Biochemist: What surface of the target does the binder cover?

Structural biologist: A largely helical patch on a type III pantothenate kinase from Sulfurovum sp., with hydrophobic side chains bordered by charged ones. All the structures and binding effects here come from computation, not measurement.

Biochemist: The target sequence is: VNAKIEEKIGQIALWENISALIRIPNEYETMGVDRKAFCLSHDNGVFIDAGSAITVDVMQRGIYRGGYIFPGIRAMRESYKRISPVLDVPLDRHIDVTRLPLTTKEQISYGIIASIKALIDRHSNGQMLYFTGGDGKFMAGFFRHAVYDEALVFKGMEHALAQFKV

The starting minibinder, of 82 residues, is: SKALQEYAAQLNAKEAIDFFRRVLRAMLAYQRRVERRLRRSSSRKRKARIEAEARVITKEYKALGRIILAEIGKKLQERQAQ

Predicted starting complex, target first:
Amino acid sequence: VNAKIEEKIGQIALWENISALIRIPNEYETMGVDRKAFCLSHDNGVFIDAGSAITVDVMQRGIYRGGYIFPGIRAMRESYKRISPVLDVPLDRHIDVTRLPLTTKEQISYGIIASIKALIDRHSNGQMLYFTGGDGKFMAGFFRHAVYDEALVFKGMEHALAQFKV
Amino acid sequence: SKALQEYAAQLNAKEAIDFFRRVLRAMLAYQRRVERRLRRSSSRKRKARIEAEARVITKEYKALGRIILAEIGKKLQERQAQ
Repeated sequence: VNAKIEEKIGQIALWENISALIRIPNEYETMGVDRKAFCLSHDNGVFIDAGSAITVDVMQRGIYRGGYIFPGIRAMRESYKRISPVLDVPLDRHIDVTRLPLTTKEQISYGIIASIKALIDRHSNGQMLYFTGGDGKFMAGFFRHAVYDEALVFKGMEHALAQFKV
Repeated sequence: SKALQEYAAQLNAKEAIDFFRRVLRAMLAYQRRVERRLRRSSSRKRKARIEAEARVITKEYKALGRIILAEIGKKLQERQAQ
């Protein structure tokens, strides 16, 4: 029991050591290490990790400008299901986000996709959008200046580690 | 996982960083292969199967990378404490 607790504490301390080594200018105290590393994968841009939550972080000239956290696509679908069984419809992965739909089924998918797209567009200011995470490739398809890459967090970590050679 | 942690723990800091870079390069090479397979496939069903397989394997690469990163952090902090 004590050995198992000490092992967990040891793993938490090791991860916190990595967080202290991965820094971005203007980070806030509790910013997650994966988000900071993701922001280091490129010099500028909007960094979208589309997982269980959707995290969006904005970097400009190597400085963190802020971000936000939005429910993931699965979480948003579950919220419709919780409201009513009749709103529990499959996601239309090809929803047209340029036109208001005229069916309830399409309107649910439109609400899910267009809401996060509008928020991302509002704060992108023409910058490149970098997507990672399980829903990242799907979401990237709704934007013009978007790149999807599952390795971006690790590329950012590799860049940070380059400063600690020898 | 436990065997991988023990192996990484035996490495010095430089070796561990090199190991992490090799894992990253392997993951990138794998991702390029997945991209080629998807471009050559005309079937939505086959594409979905390829993508599902890729998610599992990419998750394995990420788990390995995180184990190595934890050991790198420990080694670098030990050097700073001196």

Each mutant is compared with the reference, the best design so far. What happens with the binder mutations Phe20 to Met and Arg79 to Leu?

Structural biologist: Predicted affinity decreases sharply. In the reference, Phe20 in helix 2 rests against the target's Phe154, Glu158 and Leu161, while Arg79 in helix 3 touches target Val166. The mutant has no reliable docked position. Losing the aromatic ring could matter, but the mutations' effects can't be separated.

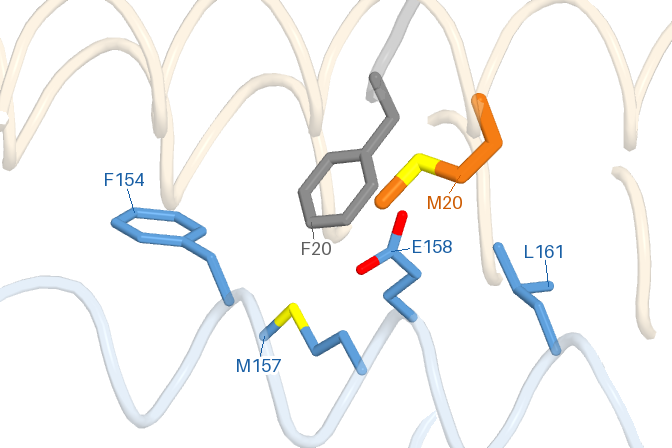
Phe20 to Met beside target Phe154, Met157, Glu158 and Leu161, with the old side chain gray, the new one orange and target residues blue. Throughout, dashed lines are the polar contacts of just the one model drawn; the description keeps to bonds found in a majority of the models.

Biochemist: What about Thr58 to Ala with Ala70 to Leu?

Structural biologist: That pair is predicted to weaken binding greatly, and the mutant's placement is uncertain. Both sit in helix 3, Thr58 against target Glu150 and Ala70 against target Leu14. Shrinking the first might leave a gap, and enlarging the second might cause crowding; either could be responsible.

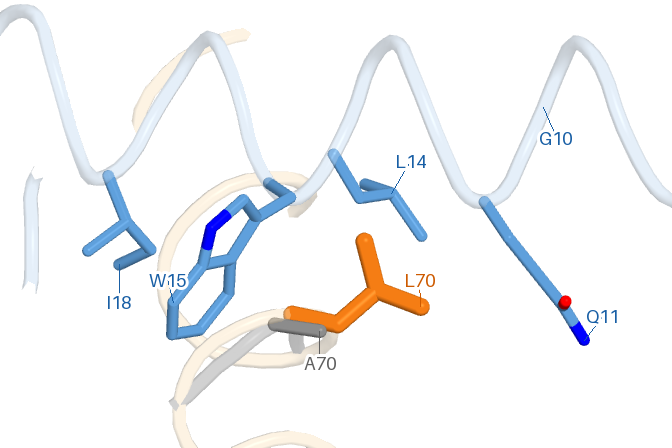
Ala70 to Leu, overlaid on the reference pose, near target Leu14, Trp15 and Ile18.

Biochemist: And Leu69 to Ile?

Structural biologist: It is predicted to be strongly deleterious. Leu69, in helix 3, lies against target Met157, whereas the mutant can't be placed with confidence. Isoleucine is equally hydrophobic but branches nearer the backbone and suits helices less well, so shape probably matters here.

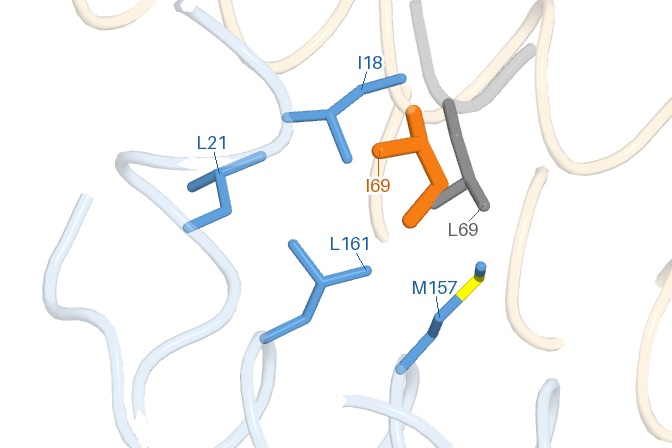
Leu69 to Ile near target Ile18, Leu21, Met157 and Leu161.

Biochemist: How does Phe20 to Trp fare?

Structural biologist: It is predicted to bind far worse, with no dependable model of the complex. Tryptophan remains aromatic, but its larger ring system may not fit where phenylalanine meets the target's Phe154 and Leu161.

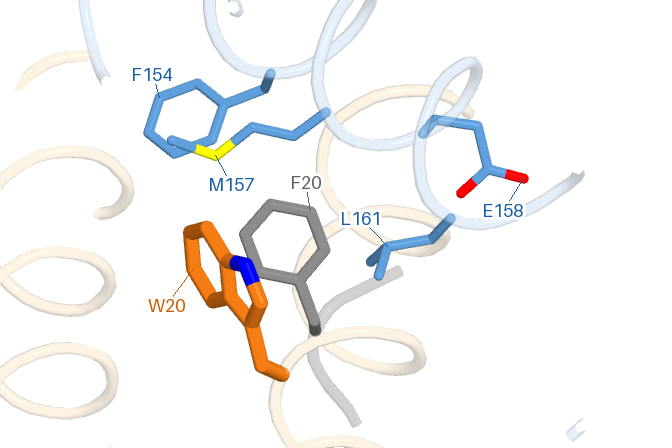
Phe20 to Trp beside target Phe154, Met157, Glu158 and Leu161.

Biochemist: And Phe20 to Lys?

Structural biologist: This is expected to reduce affinity severely. Lysine could in principle pair with target Glu158, but no convincing pose emerges. Its charge would sit among mostly hydrophobic neighbours. Together with the tryptophan result, this suggests a need for both phenylalanine's size and its nonpolar character.

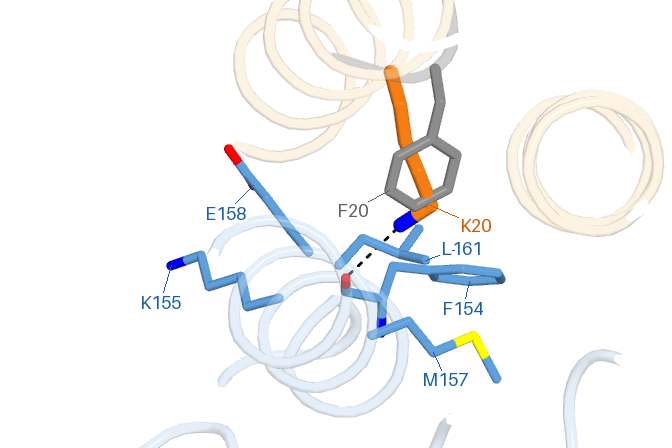
Phe20 to Lys near target Phe154, Lys155, Met157, Glu158 and Leu161.

Biochemist: What does Arg55 to Gln do?

Structural biologist: Predicted affinity increases substantially, and this mutant becomes the reference. Neither residue at this helix 3 position makes a persistent contact with the target at this stage, so contacts don't explain the gain. Removing a positive charge from a very basic stretch of the binder might help, but that is conjecture.

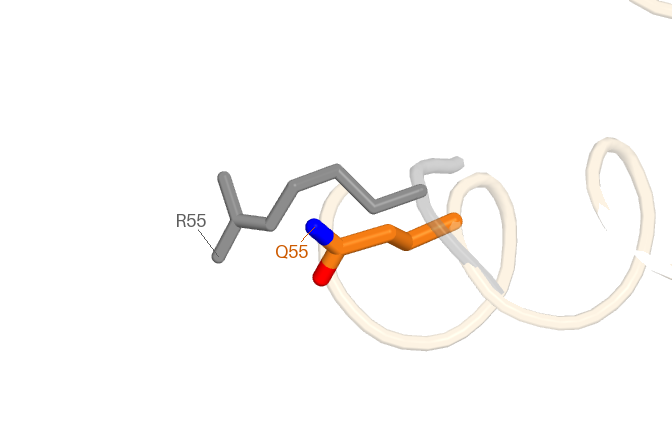
Arg55 to Gln, with no target residue close enough to show.

Biochemist: Now Arg21 to Asn together with Leu28 to Arg?

Structural biologist: The mutant is predicted to bind much worse and has no trustworthy pose. In helix 2, Arg21 forms a salt bridge with target Glu158, and Leu28 leans on target Lys155. Asparagine cannot keep that bridge, and arginine at 28 would bring like charges together. Either or both could account for the loss.

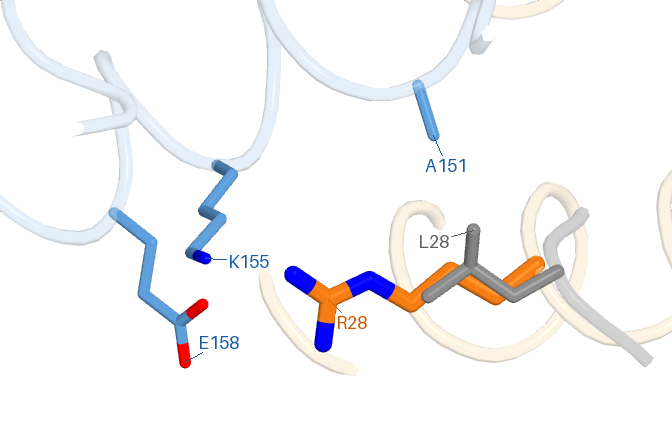
Leu28 to Arg near target Ala151, Lys155 and Glu158.

Biochemist: How about Gln31 to Phe with Glu35 to Lys?

Structural biologist: Together they are predicted to strengthen binding, and both join Gln55 in the new reference. Gln31, in helix 2, only grazes the target's Asp149, Glu150 and Ala151; phenylalanine settles against Glu150, Ala151 and Phe154, plausibly burying more nonpolar surface. A turn further along, Glu35 has no lasting target contact, while lysine forms a salt bridge with Asp149, despite lying near the target's positive Lys155.

Biochemist: Does the rest of the interface stay put?

Structural biologist: No, the binder shifts. Its Arg21 gains a hydrogen bond to the backbone of target Leu161, Leu24 reaches target Met157, and Leu28 reaches target Phe154. Meanwhile Phe20 loses touch with the target's Phe154, Met157 and Glu158. Neither mutation can be credited alone.

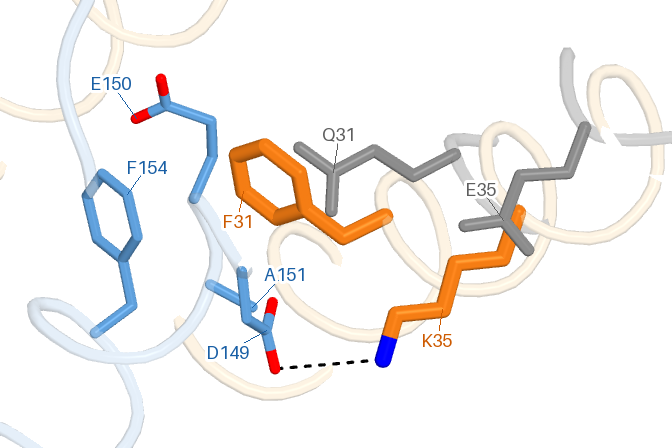
Gln31 to Phe and Glu35 to Lys beside target Asp149, Glu150, Ala151 and Phe154.

Biochemist: What comes of Tyr61 to Arg?

Structural biologist: A large decrease in predicted affinity. Tyr61, in helix 3, sits against target Phe154, and with arginine the docking becomes unreliable. A flexible, charged side chain is probably a poor substitute for a ring in the cluster around that phenylalanine.

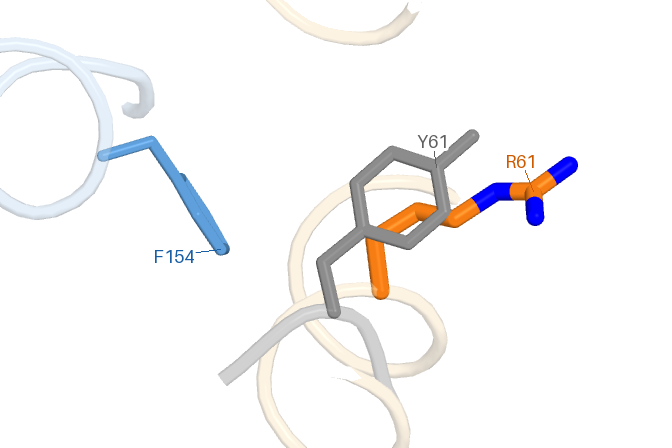
Tyr61 to Arg beside target Phe154.

Biochemist: And Gln77 to Lys?

Structural biologist: It is predicted to be neutral, so the reference stays. Gln77, late in helix 3, hydrogen-bonds to target Asn17, while lysine finds no regular partner. That bond apparently contributes little, perhaps because water can replace it at the edge of the interface.

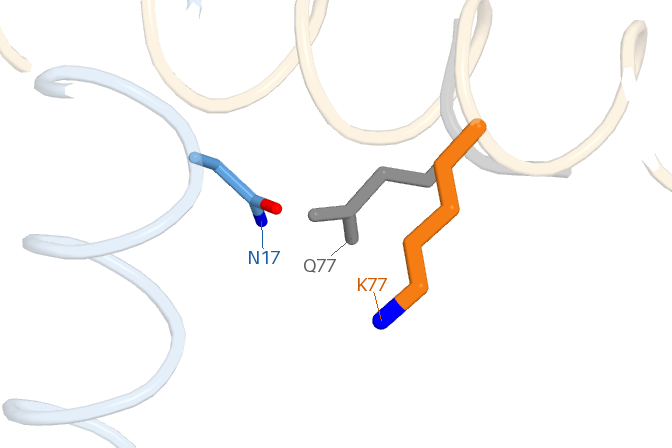
Gln77 to Lys near target Asn17.

Biochemist: What about Leu28 to Phe?

Structural biologist: It is predicted to weaken binding considerably. Leucine contacts the target's Phe154 and Lys155; phenylalanine keeps those and adds Ala151 and Glu158. Binder Phe20 also regains target Met157. However, binder Leu24 loses Met157, and the hydrogen bonds from binder Arg21 and Gln55 to the backbones of target Leu161 and Gly134 disappear. The bulkier ring seems to gain local contact by disturbing the wider fit.

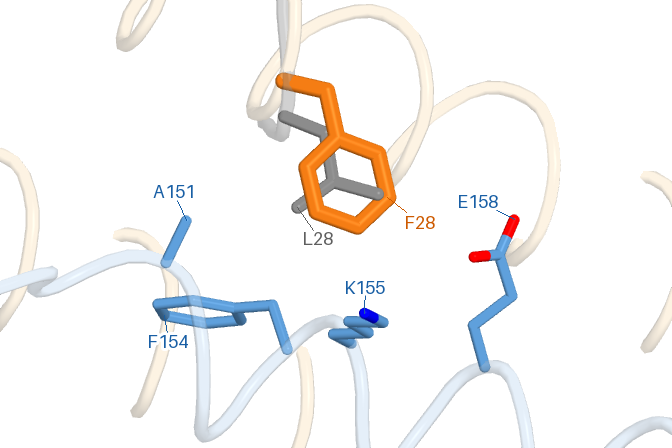
Leu28 to Phe among target Ala151, Phe154, Lys155 and Glu158.

Biochemist: What is the effect of Ala26 to Glu?

Structural biologist: It is expected to enhance affinity, and it is carried into the reference. Neither side chain at this helix 2 position engages the target consistently. Elsewhere, binder Arg21 now lies against target Leu161, and binder Leu76 against target Leu21. The effect looks indirect, perhaps through glutamate steadying a helix rich in arginines.

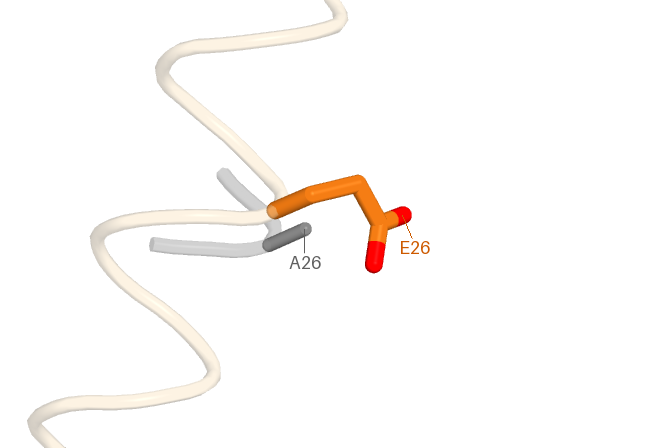
Ala26 to Glu, with no target residue within drawing distance.

Biochemist: And Glu51 to Trp?

Structural biologist: That is predicted to be highly deleterious. Glu51, in helix 3, lies along target Lys137 and forms a salt bridge with it. Tryptophan removes the charge and adds bulk, either of which might explain why the mutant finds no credible binding position.

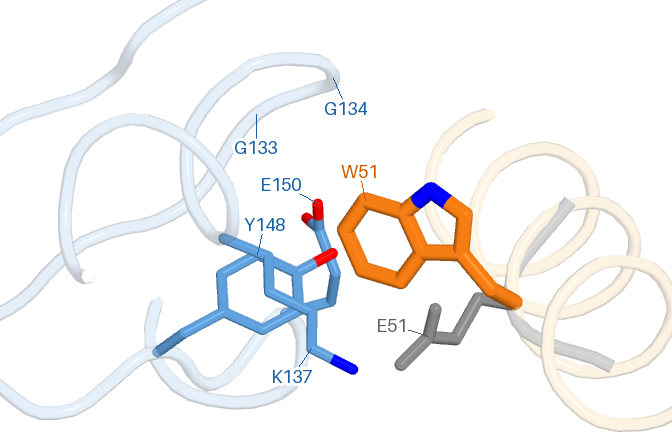
Glu51 to Trp, overlaid on the reference pose, near target Gly134, Lys137, Tyr148 and Glu150.

Biochemist: How does Leu69 to Gln turn out?

Structural biologist: Predicted affinity decreases steeply, and the pose is again uncertain. In the current reference, Leu69 nestles among the target's Leu21, Ile22 and Met157, which offer little to a polar amide. Given the isoleucine result, the site appears to need leucine's shape as well as its hydrophobicity.

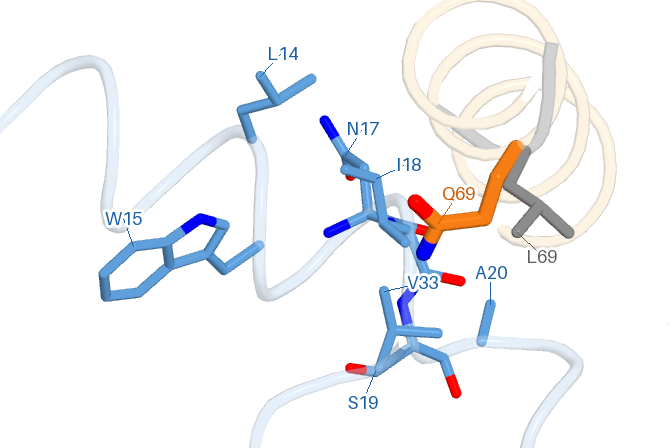
Leu69 to Gln, overlaid on the reference pose, near target Leu14, Trp15, Asn17 and Ile18.

Biochemist: What about Ile72 to Val?

Structural biologist: The mutant is predicted to bind far worse. Ile72, in helix 3, touches target Leu21; valine retains that and adds target Leu161. Other contacts appear, including a salt bridge from binder Arg25 to target Glu158. But binder Phe20 and Arg21 lose their packing and backbone hydrogen bond, respectively, with Leu161, and binder Lys62 loses its salt bridge to target Asp49. The smaller side chain may let the helices settle less favorably.

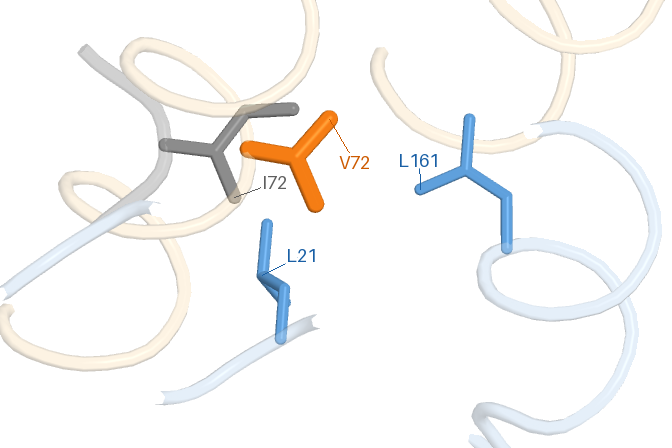
Ile72 to Val beside target Leu21 and Leu161.

Biochemist: And Ile57 to Phe?

Structural biologist: It is expected to reduce affinity. Neither residue at this helix 3 position stays in contact with the target, yet the bridge from binder Lys62 to target Asp49 is lost, as is the contact between binder Leu76 and target Leu21. The ring might alter the binder's own packing, though the cause is unclear.

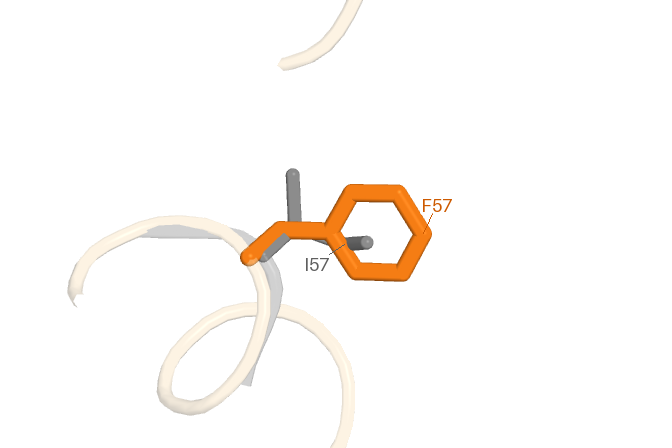
Ile57 to Phe, with no target residue near enough to appear.

Biochemist: What happens when Gln77 to Lys is combined with Arg79 to Leu?

Structural biologist: The combination is predicted to weaken binding drastically, leaving no well-defined complex. In the reference, Gln77 bonds to target Asn17 and Arg79 only brushes target Val166. Lys77 alone is predicted to be neutral in an earlier reference, so suspicion falls on Leu79. But that mutation never appears alone, and such a faint contact hardly explains the loss.

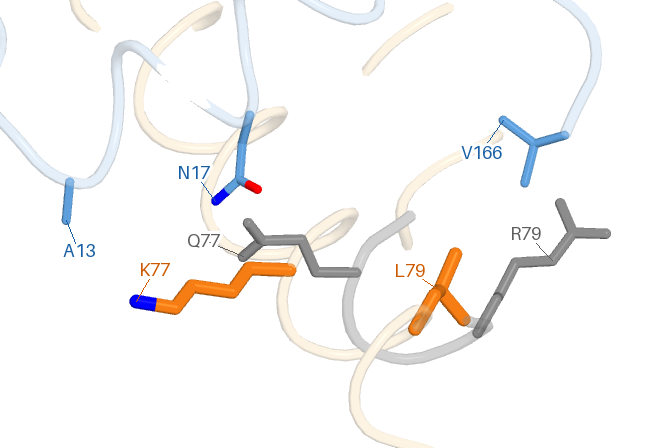
Gln77 to Lys and Arg79 to Leu near target Ala13, Asn17 and Val166.

Biochemist: Which design is best overall?

Structural biologist: The one carrying Arg55 to Gln, Gln31 to Phe, Glu35 to Lys and Ala26 to Glu. It is predicted to bind far better than the starting design, with a confidently modelled interface in which Gln55 now hydrogen-bonds to the target's Tyr148 and Glu150.

Its sequence is: SKALQEYAAQLNAKEAIDFFRRVLREMLAYFRRVKRRLRRSSSRKRKARIEAEAQVITKEYKALGRIILAEIGKKLQERQAQ

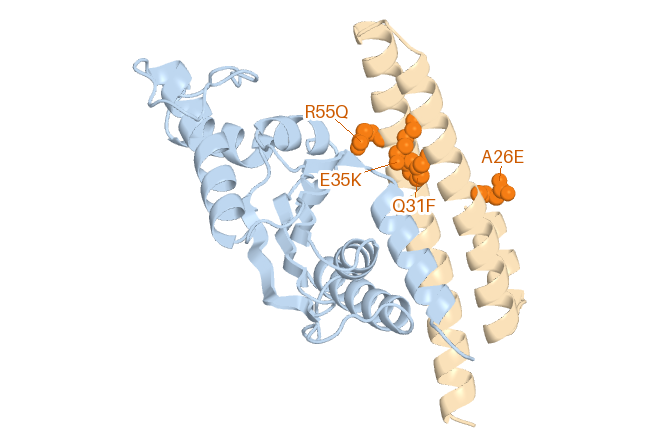
The final complex, with the target pale blue, the binder pale orange and side chains that differ from the start as orange spheres.

Biochemist: So what does this target want from a binder?

Structural biologist: The predictions favor closely fitted hydrophobic side chains at the centre. The binder's Leu24, Met27, Leu28, Phe31 and Tyr61 surround target Phe154. Binder Phe20 covers target Met157 and Leu161, while Leu69, Ile72 and Leu76 gather around target Leu21.

At the rim, they favor complementary charges: binder Glu51 with target Lys137, Lys35 with Asp149, Lys62 with Asp49, and Arg66 with Asp34, though these pairs aren't all probed individually. They also prefer glutamine to arginine at binder position 55 and glutamate to alanine at 26, while position 77 tolerates lysine.

Biochemist: And what should a designer avoid?

Structural biologist: The predictions argue against charged or polar replacements at binder positions 20, 61 and 69, larger rings at 20, 28 and 57, and tryptophan in place of Glu51. Even the conservative Leu69 to Ile and Ile72 to Val carry large predicted costs. What they favor is a side chain that suits its site while preserving the fit across the whole interface.